Designing a minibinder against a response regulator receiver protein

A surface that mixes charged and oily side chains poses a chemical problem: a binder must cover the oily groups without leaving the charges cut off from water or a partner. Here that surface belongs to a response regulator receiver protein from Nitrososphaerota, and the binder is a helical protein of 78 residues. Nothing here is measured; every structure and every effect on binding is predicted.

Target sequence: MTSVIVADDEHDVVDTLSFLLEQNGINVIGKAYDGEEASELFFLHKPDVILLDLNMPNYDGHYAIEKIKQKDPNAKIIAISAYLDKHFQANQVSAVFSKPYEIAEIVEEIKKIAN

Starting binder: NEVDEAAERIARRIIRILYMFFGEERVERVLRRKPEKYREWIEDLKEDLRRINLEDREAYREVMKKYARRLIREILAD

Structure prediction before any mutation:
């Protein structure tokens, strides 16, 4: 079963996304609410994929990407954002999704890149 | 009253989050197709809110989670 960590600063978004992922056969093994926690849980739990909101206060998703890739360049990261920065370096992540998005598309991408 | 206001806030927040994952059109179609189920959902939400301390953030979050998942199941069954 593919394992993921979900990272977003909004608790009800994390809870809803986690539930939808689990309904689609994906195991949510960690929930993070900022980029520092996201990077810590990534190395603690070693998920197949981390779903990472880019727009979190203080320690944002960019911080988490940098921390994770520095130690694990092969980390599988899906970036999610309400507003994509045009200067965002998408080549550092496996996929990028804008809100709103279809849950089925994210599930398909998770399963694809986890192999 | 306080419970009614909390239920309204929770319902609006849940629906806005579900717009994010399913799109506004799909969510609204489900709500309109089975209005009696939505009315039951609201009344059950109020009953659960009457049984908790509204200032207890953990209890409040658990109620929101329960009712979000109920509505998600209706959308997925549609």
């Amino acid at each position: 079963m593919t394992s993921v960590i979900v990272a977003d600063d909004e608790h009800d978004v994390v809870d809803t996304l986690s539930f939808l992922l689990e309904q689609n056969g994906i195991n949510v093994i960690g929930k993070a609410y900022d980029g520092e926690e996201a990077s810590e849980l990534f190395f603690l739990h070693k998920p197949d994929v981390i779903l990472l909101d880019l727009n979190m206060p203080n320690y944002d998703g960019h911080y988490a990407i940098e921390k994770i890739k520095q130690k694990d360049p092969n980390a599988k990261i899906i970036a999610i954002s309400a507003y994509l920065d045009k200067h965002f370096q998408a080549n550092q992540v496996s996929a990028v999704f804008s809100k709103p998005y279809e849950i089925a598309e994210i599930v398909e991408e998770i399963k694809k890149i986890a192999n | 009253n306080e419970v009614d206001e909390a239920a309204e806030r929770i319902a609006r927040r849940i629906i806005r989050i579900l717009y994010m994952f399913f799109g506004e059109e799909r969510v609204e179609r489900v709500l309109r197709r089975k209005p009696e189920k939505y009315r039951e959902w609201i009344e059950d939400l109020k009953e659960d809110l009457r049984r908790i301390n509204l200032e207890d953030r953990e209890a409040y979050r658990e109620v929101m989670k329960k009712y979000a998942r109920r509505l998600i199941r209706e959308i997925l069954a549609d």

Binder helix 1 meets the target's acidic E10 and D12, a largely nonpolar patch around L17 and L20, and a loop bearing K99 and Y101. Helix 4 lies against target D15, F19 and L20. Replacements are always in the binder, and each mutant is made from the baseline, the best design so far.

What would you expect from R13->Y, I17->M and R61->K? Binder R13 forms salt bridges with target E10 and D12, I17 rests on target D12 and T16, and R61 grazes target H11. Predicted binding declines. M17 keeps the same partners and Y13 hydrogen-bonds to target D12, but the salt bridges disappear, a likely cost.

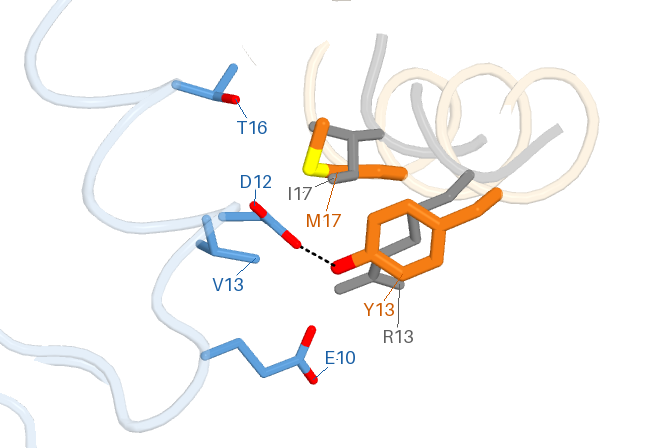
I17->M and R13->Y are shown with old side chains in gray, new ones in orange, and target E10, D12, V13 and T16 in blue. Each close-up shows one of several predicted models, with close polar atoms joined by dashes; the discussion ignores those that don't recur across predictions.

Should M20->V, I72->K and R73->Y worry or reassure us? Binder M20 lies against target K99 and shares a backbone hydrogen bond with Y101; I72 covers target F19 and L20, and R73 skims that F19. They should worry us: predicted binding is far worse. No reliable bound structure emerges, though lysine plausibly suits the oily patch poorly.

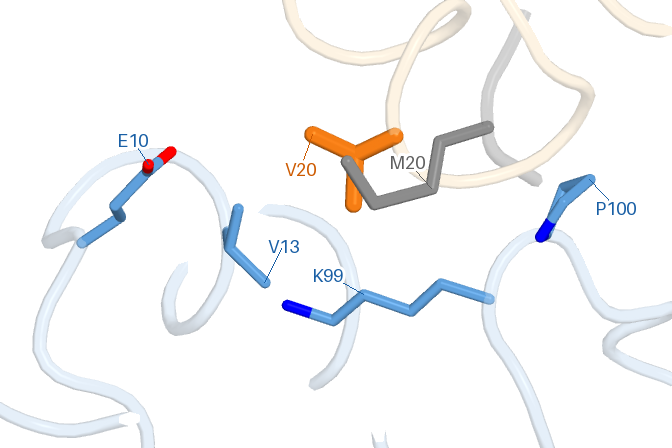
M20->V is shown with target E10, V13, K99 and P100.

Do R13->E and L18->H weaken or strengthen the grip? Binder R13 pairs with target E10 and D12, while L18 hardly reaches target T16. They weaken the modelled grip. H18 remains peripheral, but E13 puts a negative charge beside those target acids, so repulsion probably replaces attraction.

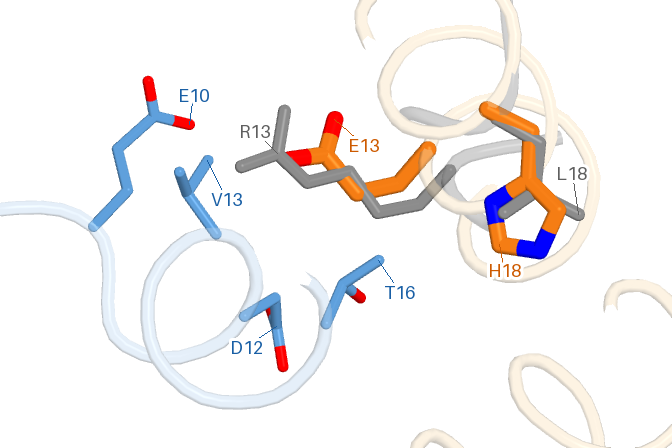
R13->E and L18->H are shown with target E10, D12, V13 and T16.

What follows from M20->Y and R69->A, where the old residues meet the target's K99 loop and F19, respectively? Predicted binding is greatly reduced. Y20 retains the backbone bond to target Y101 and A69 still touches target F19. Packing against target K99 is lost, which may contribute.

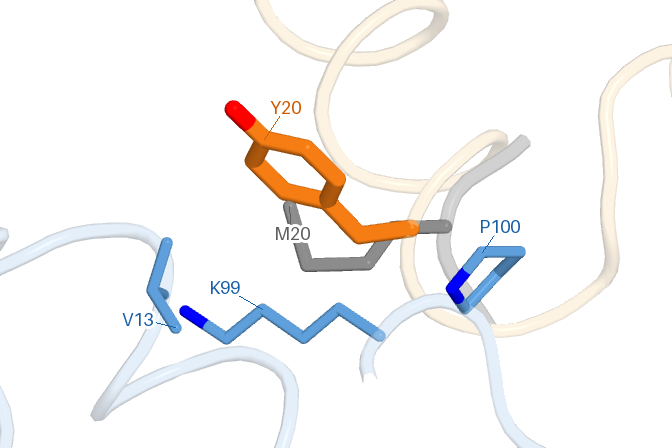
M20->Y is shown with target V13, K99 and P100.

Is M20->L with K65->L an upgrade, given that the methionine touches target K99 and the lysine target D15? No, it is a predicted downgrade. L65 keeps its partner, while L20 holds the backbone bond but loses target K99. Branched leucine may lack methionine's reach.

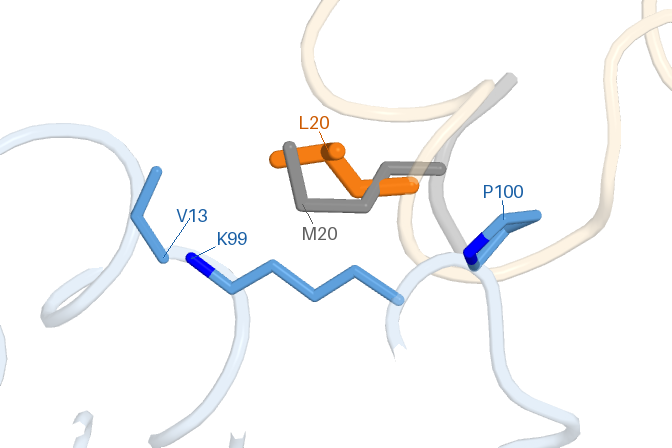
M20->L is shown with target V13, K99 and P100.

What would you anticipate from M64->V and R73->M, whose old side chains only brush target D12 and F19, respectively? Predicted binding is essentially unchanged, and the baseline stays. V64 remains marginal, and M73 settles against target F19 without evident net benefit.

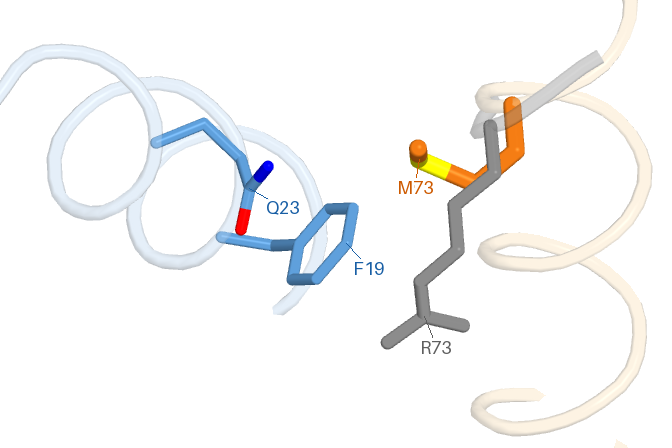
R73->M is shown with target F19 and Q23.

Are N1->S, M64->Y and R69->E grounds for concern or for hope? Binder N1 has no lasting contact, M64 grazes target D12, and R69 leans on target F19. Concern, as binding is predicted to worsen. Y64 presses against target D12, E69 stays on target F19, and binder R61 gains a salt bridge to target D15. These contacts do not explain the decline.

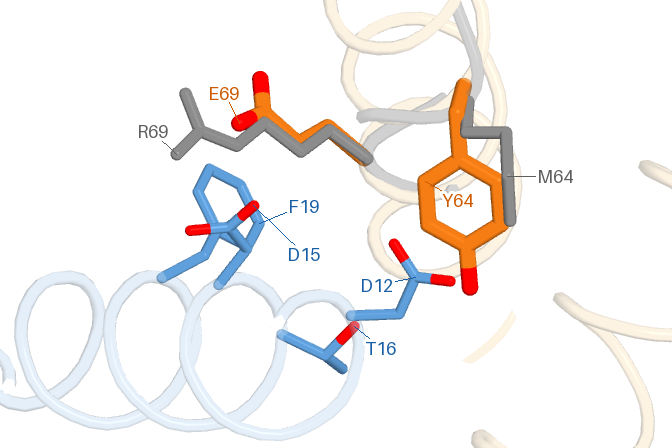
R69->E and M64->Y are shown with target D12, D15, T16 and F19.

Do R13->N, F22->Y and K65->G tighten or loosen the hold? The old residues meet the target's E10 and D12 pair, L20 and D15, respectively. The predicted hold loosens greatly. N13 offers only a hydrogen bond to target D12, Y22 scarcely reaches target L20, and G65 loses contact. New contacts elsewhere apparently cannot compensate, and glycine may also destabilize the helix.

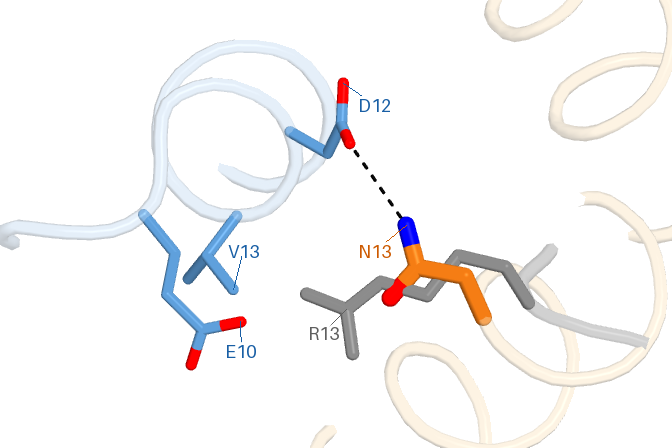
R13->N is shown with target E10, D12 and V13.

How do E2->R, R69->E and I72->V affect binding? Binder E2 has no steady partner, R69 touches target F19, and I72 touches target F19 and L20. Predicted binding is enhanced, and all three enter the baseline. Their partners are unchanged, but binder I17 gains target V13, M64 gains target D12, and R61 hydrogen-bonds to target H11. The smaller valine may let the helices settle differently, though no replacement is tested alone.

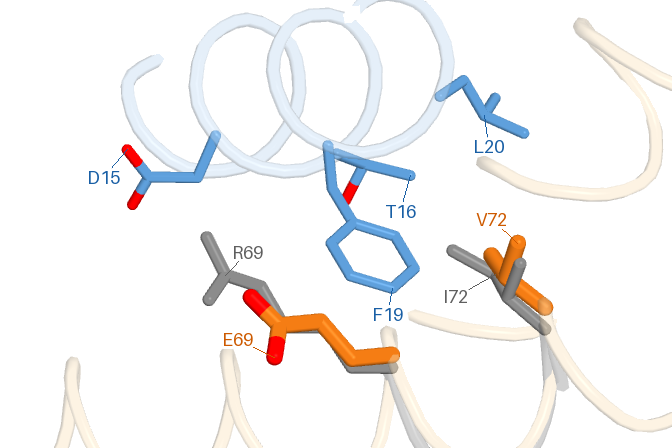
I72->V and R69->E are shown with target D15, T16, F19 and L20.

Do R13->Q, M20->E and E69->K improve on this baseline? Binder R13 pairs with target E10 and D12, M20 now touches target V13 and K99, and E69 meets target F19. No, they are a large predicted downgrade. Q13 loses the salt bridges. E20 gains one with target K99, but leaves V13 and sits near E10, where repulsion may offset the gain.

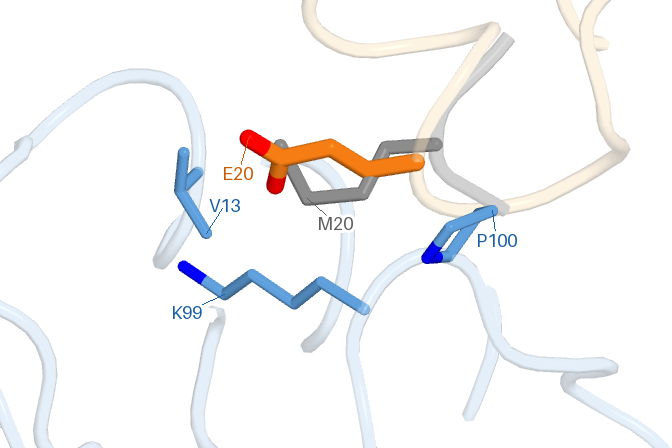
M20->E is shown with target V13, K99 and P100.

What might come of I17->L and F22->N? Binder I17 spans target D12, V13 and T16, and F22 covers target L20. Computed binding declines. The new leucine loses target T16 and the asparagine makes only glancing contacts, suggesting poorer coverage of the nonpolar patch.

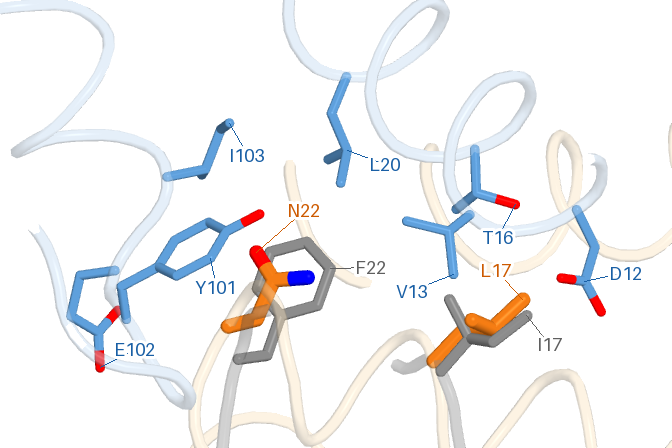
I17->L and F22->N are shown with target D12, V13, T16, L20 and Y101.

Should we fear or welcome F22->Y and E69->Q, at positions touching target L20 and F19, respectively? Fear them, since binding is predicted to worsen sharply. Both contacts persist, and Y22 also reaches target I103, so the contacts offer no clear explanation. Burying tyrosine's hydroxyl among oily groups is one possible cost.

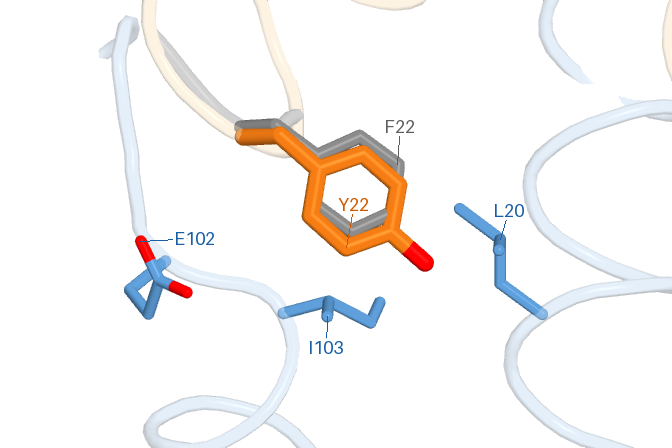
F22->Y is shown with target L20, E102 and I103.

Is the grip stronger or weaker with Y19->I and F21->H? Binder Y19 skims target P100, while F21 sits among target T16, L17, L20 and Y101. The predicted grip is much weaker. I19 stays peripheral, and H21 hydrogen-bonds to target Y101 but loses T16. A polar ring probably suits this hydrophobic site poorly.

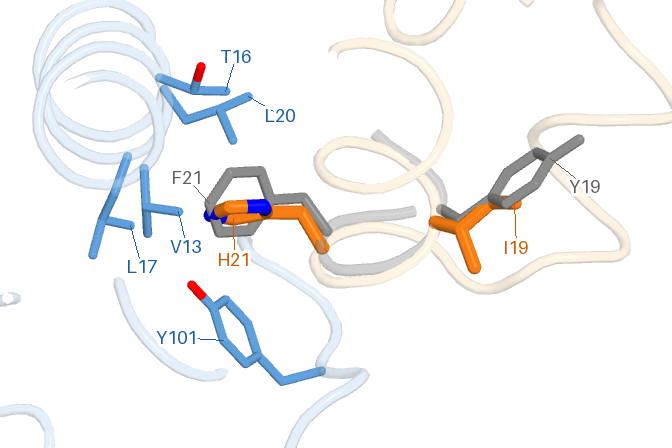
F21->H and Y19->I are shown with target V13, T16, L17, L20 and Y101.

What is the consequence of F21->M and R61->Y? Binder F21 occupies that same site, while R61 hydrogen-bonds to target H11 and Y33 and forms a salt bridge with D15. Predicted binding improves, and both join the baseline. M21 keeps the ring's partners and adds target V13, perhaps because its flexible chain fits more closely. Y61 rests on target D12 and hydrogen-bonds to D15 and the H11 backbone, and binder L76 gains target L20. Either replacement could supply the benefit.

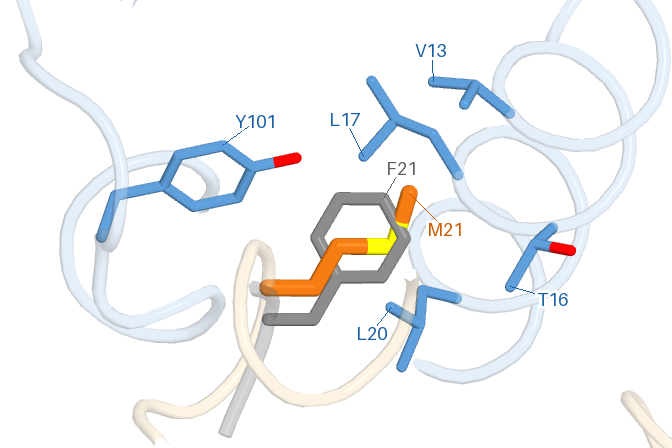
F21->M is shown with target V13, T16, L17, L20 and Y101.

Is I17->Q with R73->D a step up? Binder I17 covers target D12, V13 and T16, and R73 now rests on target F19. No, it is a large predicted step down. Both positions keep their partners, and Q17 adds hydrogen bonds to target T16 and the V13 backbone. However, binder M20 loses target V13 and L76 loses target Q23. The new bonds may not repay the cost of stripping water from polar groups.

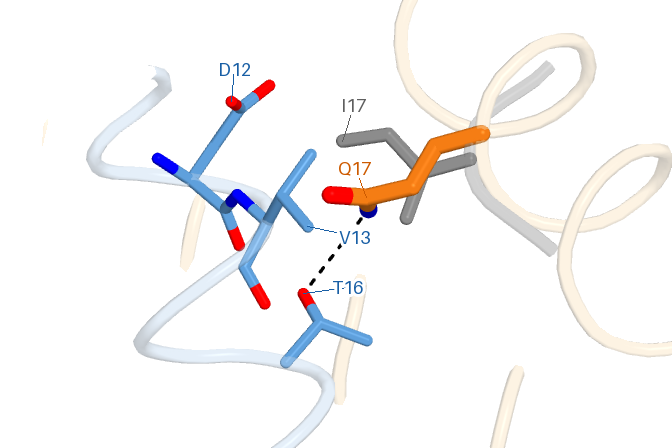
I17->Q is shown with target D12, V13 and T16.

What would you predict for Y19->M and R26->Y, whose old residues only graze target P100 and E102, respectively? Computed binding declines steeply, and no dependable placement of the binder results. Such light contacts do not explain this; the old residues may support the binder's own fold.

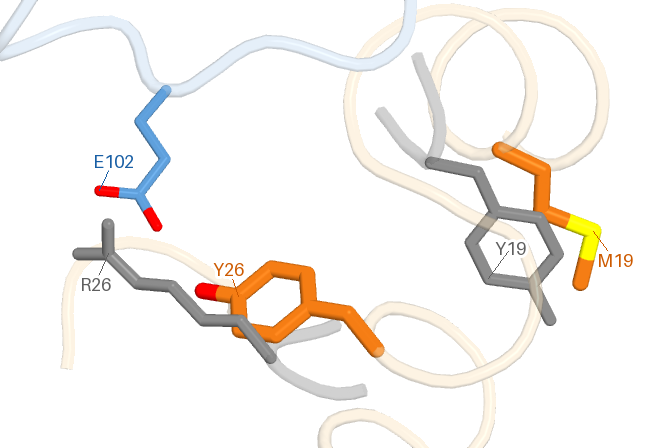
Y19->M and R26->Y are shown with target E102.

Should R73->Y and L76->H trouble or encourage us? Binder R73 lies against target F19, and L76 against target L20 and Q23. They should trouble us: predicted binding is far worse. The bound arrangement is too uncertain to interpret, though both mutants carrying Y73 end this way, so its bulk may be unwelcome.

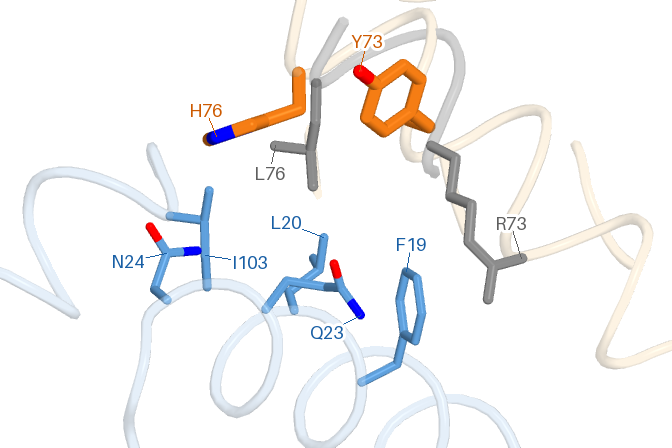
L76->H and R73->Y are shown with target F19, L20 and Q23.

Do M20->A, Y61->H and E69->K strengthen or weaken the hold? Binder M20 meets target V13, K99 and Y101; Y61 meets target H11, D12 and D15; and E69 meets target F19. They greatly weaken the predicted hold. A20 loses its packing and backbone bond, H61 keeps only the bond to target D15, and K69 stays on target F19. The smaller side chains at 20 and 61 probably leave gaps.

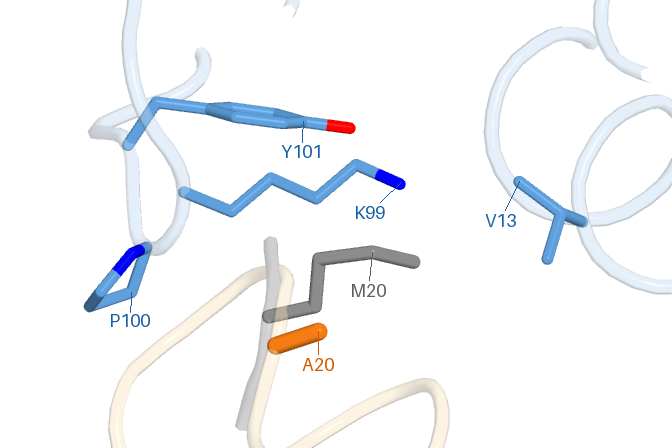
M20->A is shown with target V13, K99, P100 and Y101.

The best design carries E2->R, F21->M, R61->Y, R69->E and I72->V. It is predicted to bind far better than the start, with a confidently modelled interface.

Final binder: NRVDEAAERIARRIIRILYMMFGEERVERVLRRKPEKYREWIEDLKEDLRRINLEDREAYYEVMKKYAERLVREILAD

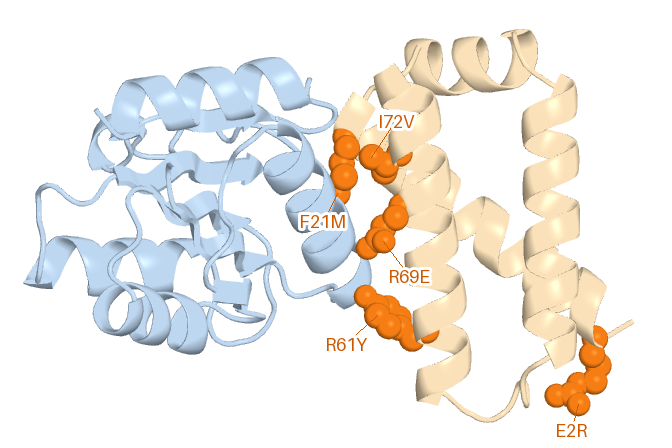
The final complex shows the target in pale blue and the binder in pale orange, with side chains that differ from the start as orange spheres.

Because the replacements come in groups, the preferences at single positions are inferences. On binder helix 1, the predictions favor arginine at 13 for target E10 and D12, isoleucine at 17 over target V13 and T16, and methionine at 20 reaching target V13 and K99, with its backbone bonded to Y101. They favor methionine at 21 in the hydrophobic site and phenylalanine at 22 against target L20 and I103. On helix 4, they favor tyrosine at 61 beside target H11, D12 and D15, the combination of E69, V72 and R73 around target F19, and leucine at 76 against target L20 and Q23.

The predictions disfavor removing the positive charge at binder position 13, giving up methionine at 20, or adding polar groups at 17, 21, 22, 72 and 76, even where a new hydrogen bond forms. They also suggest caution with binder Y19 and R26, however little these touch the target.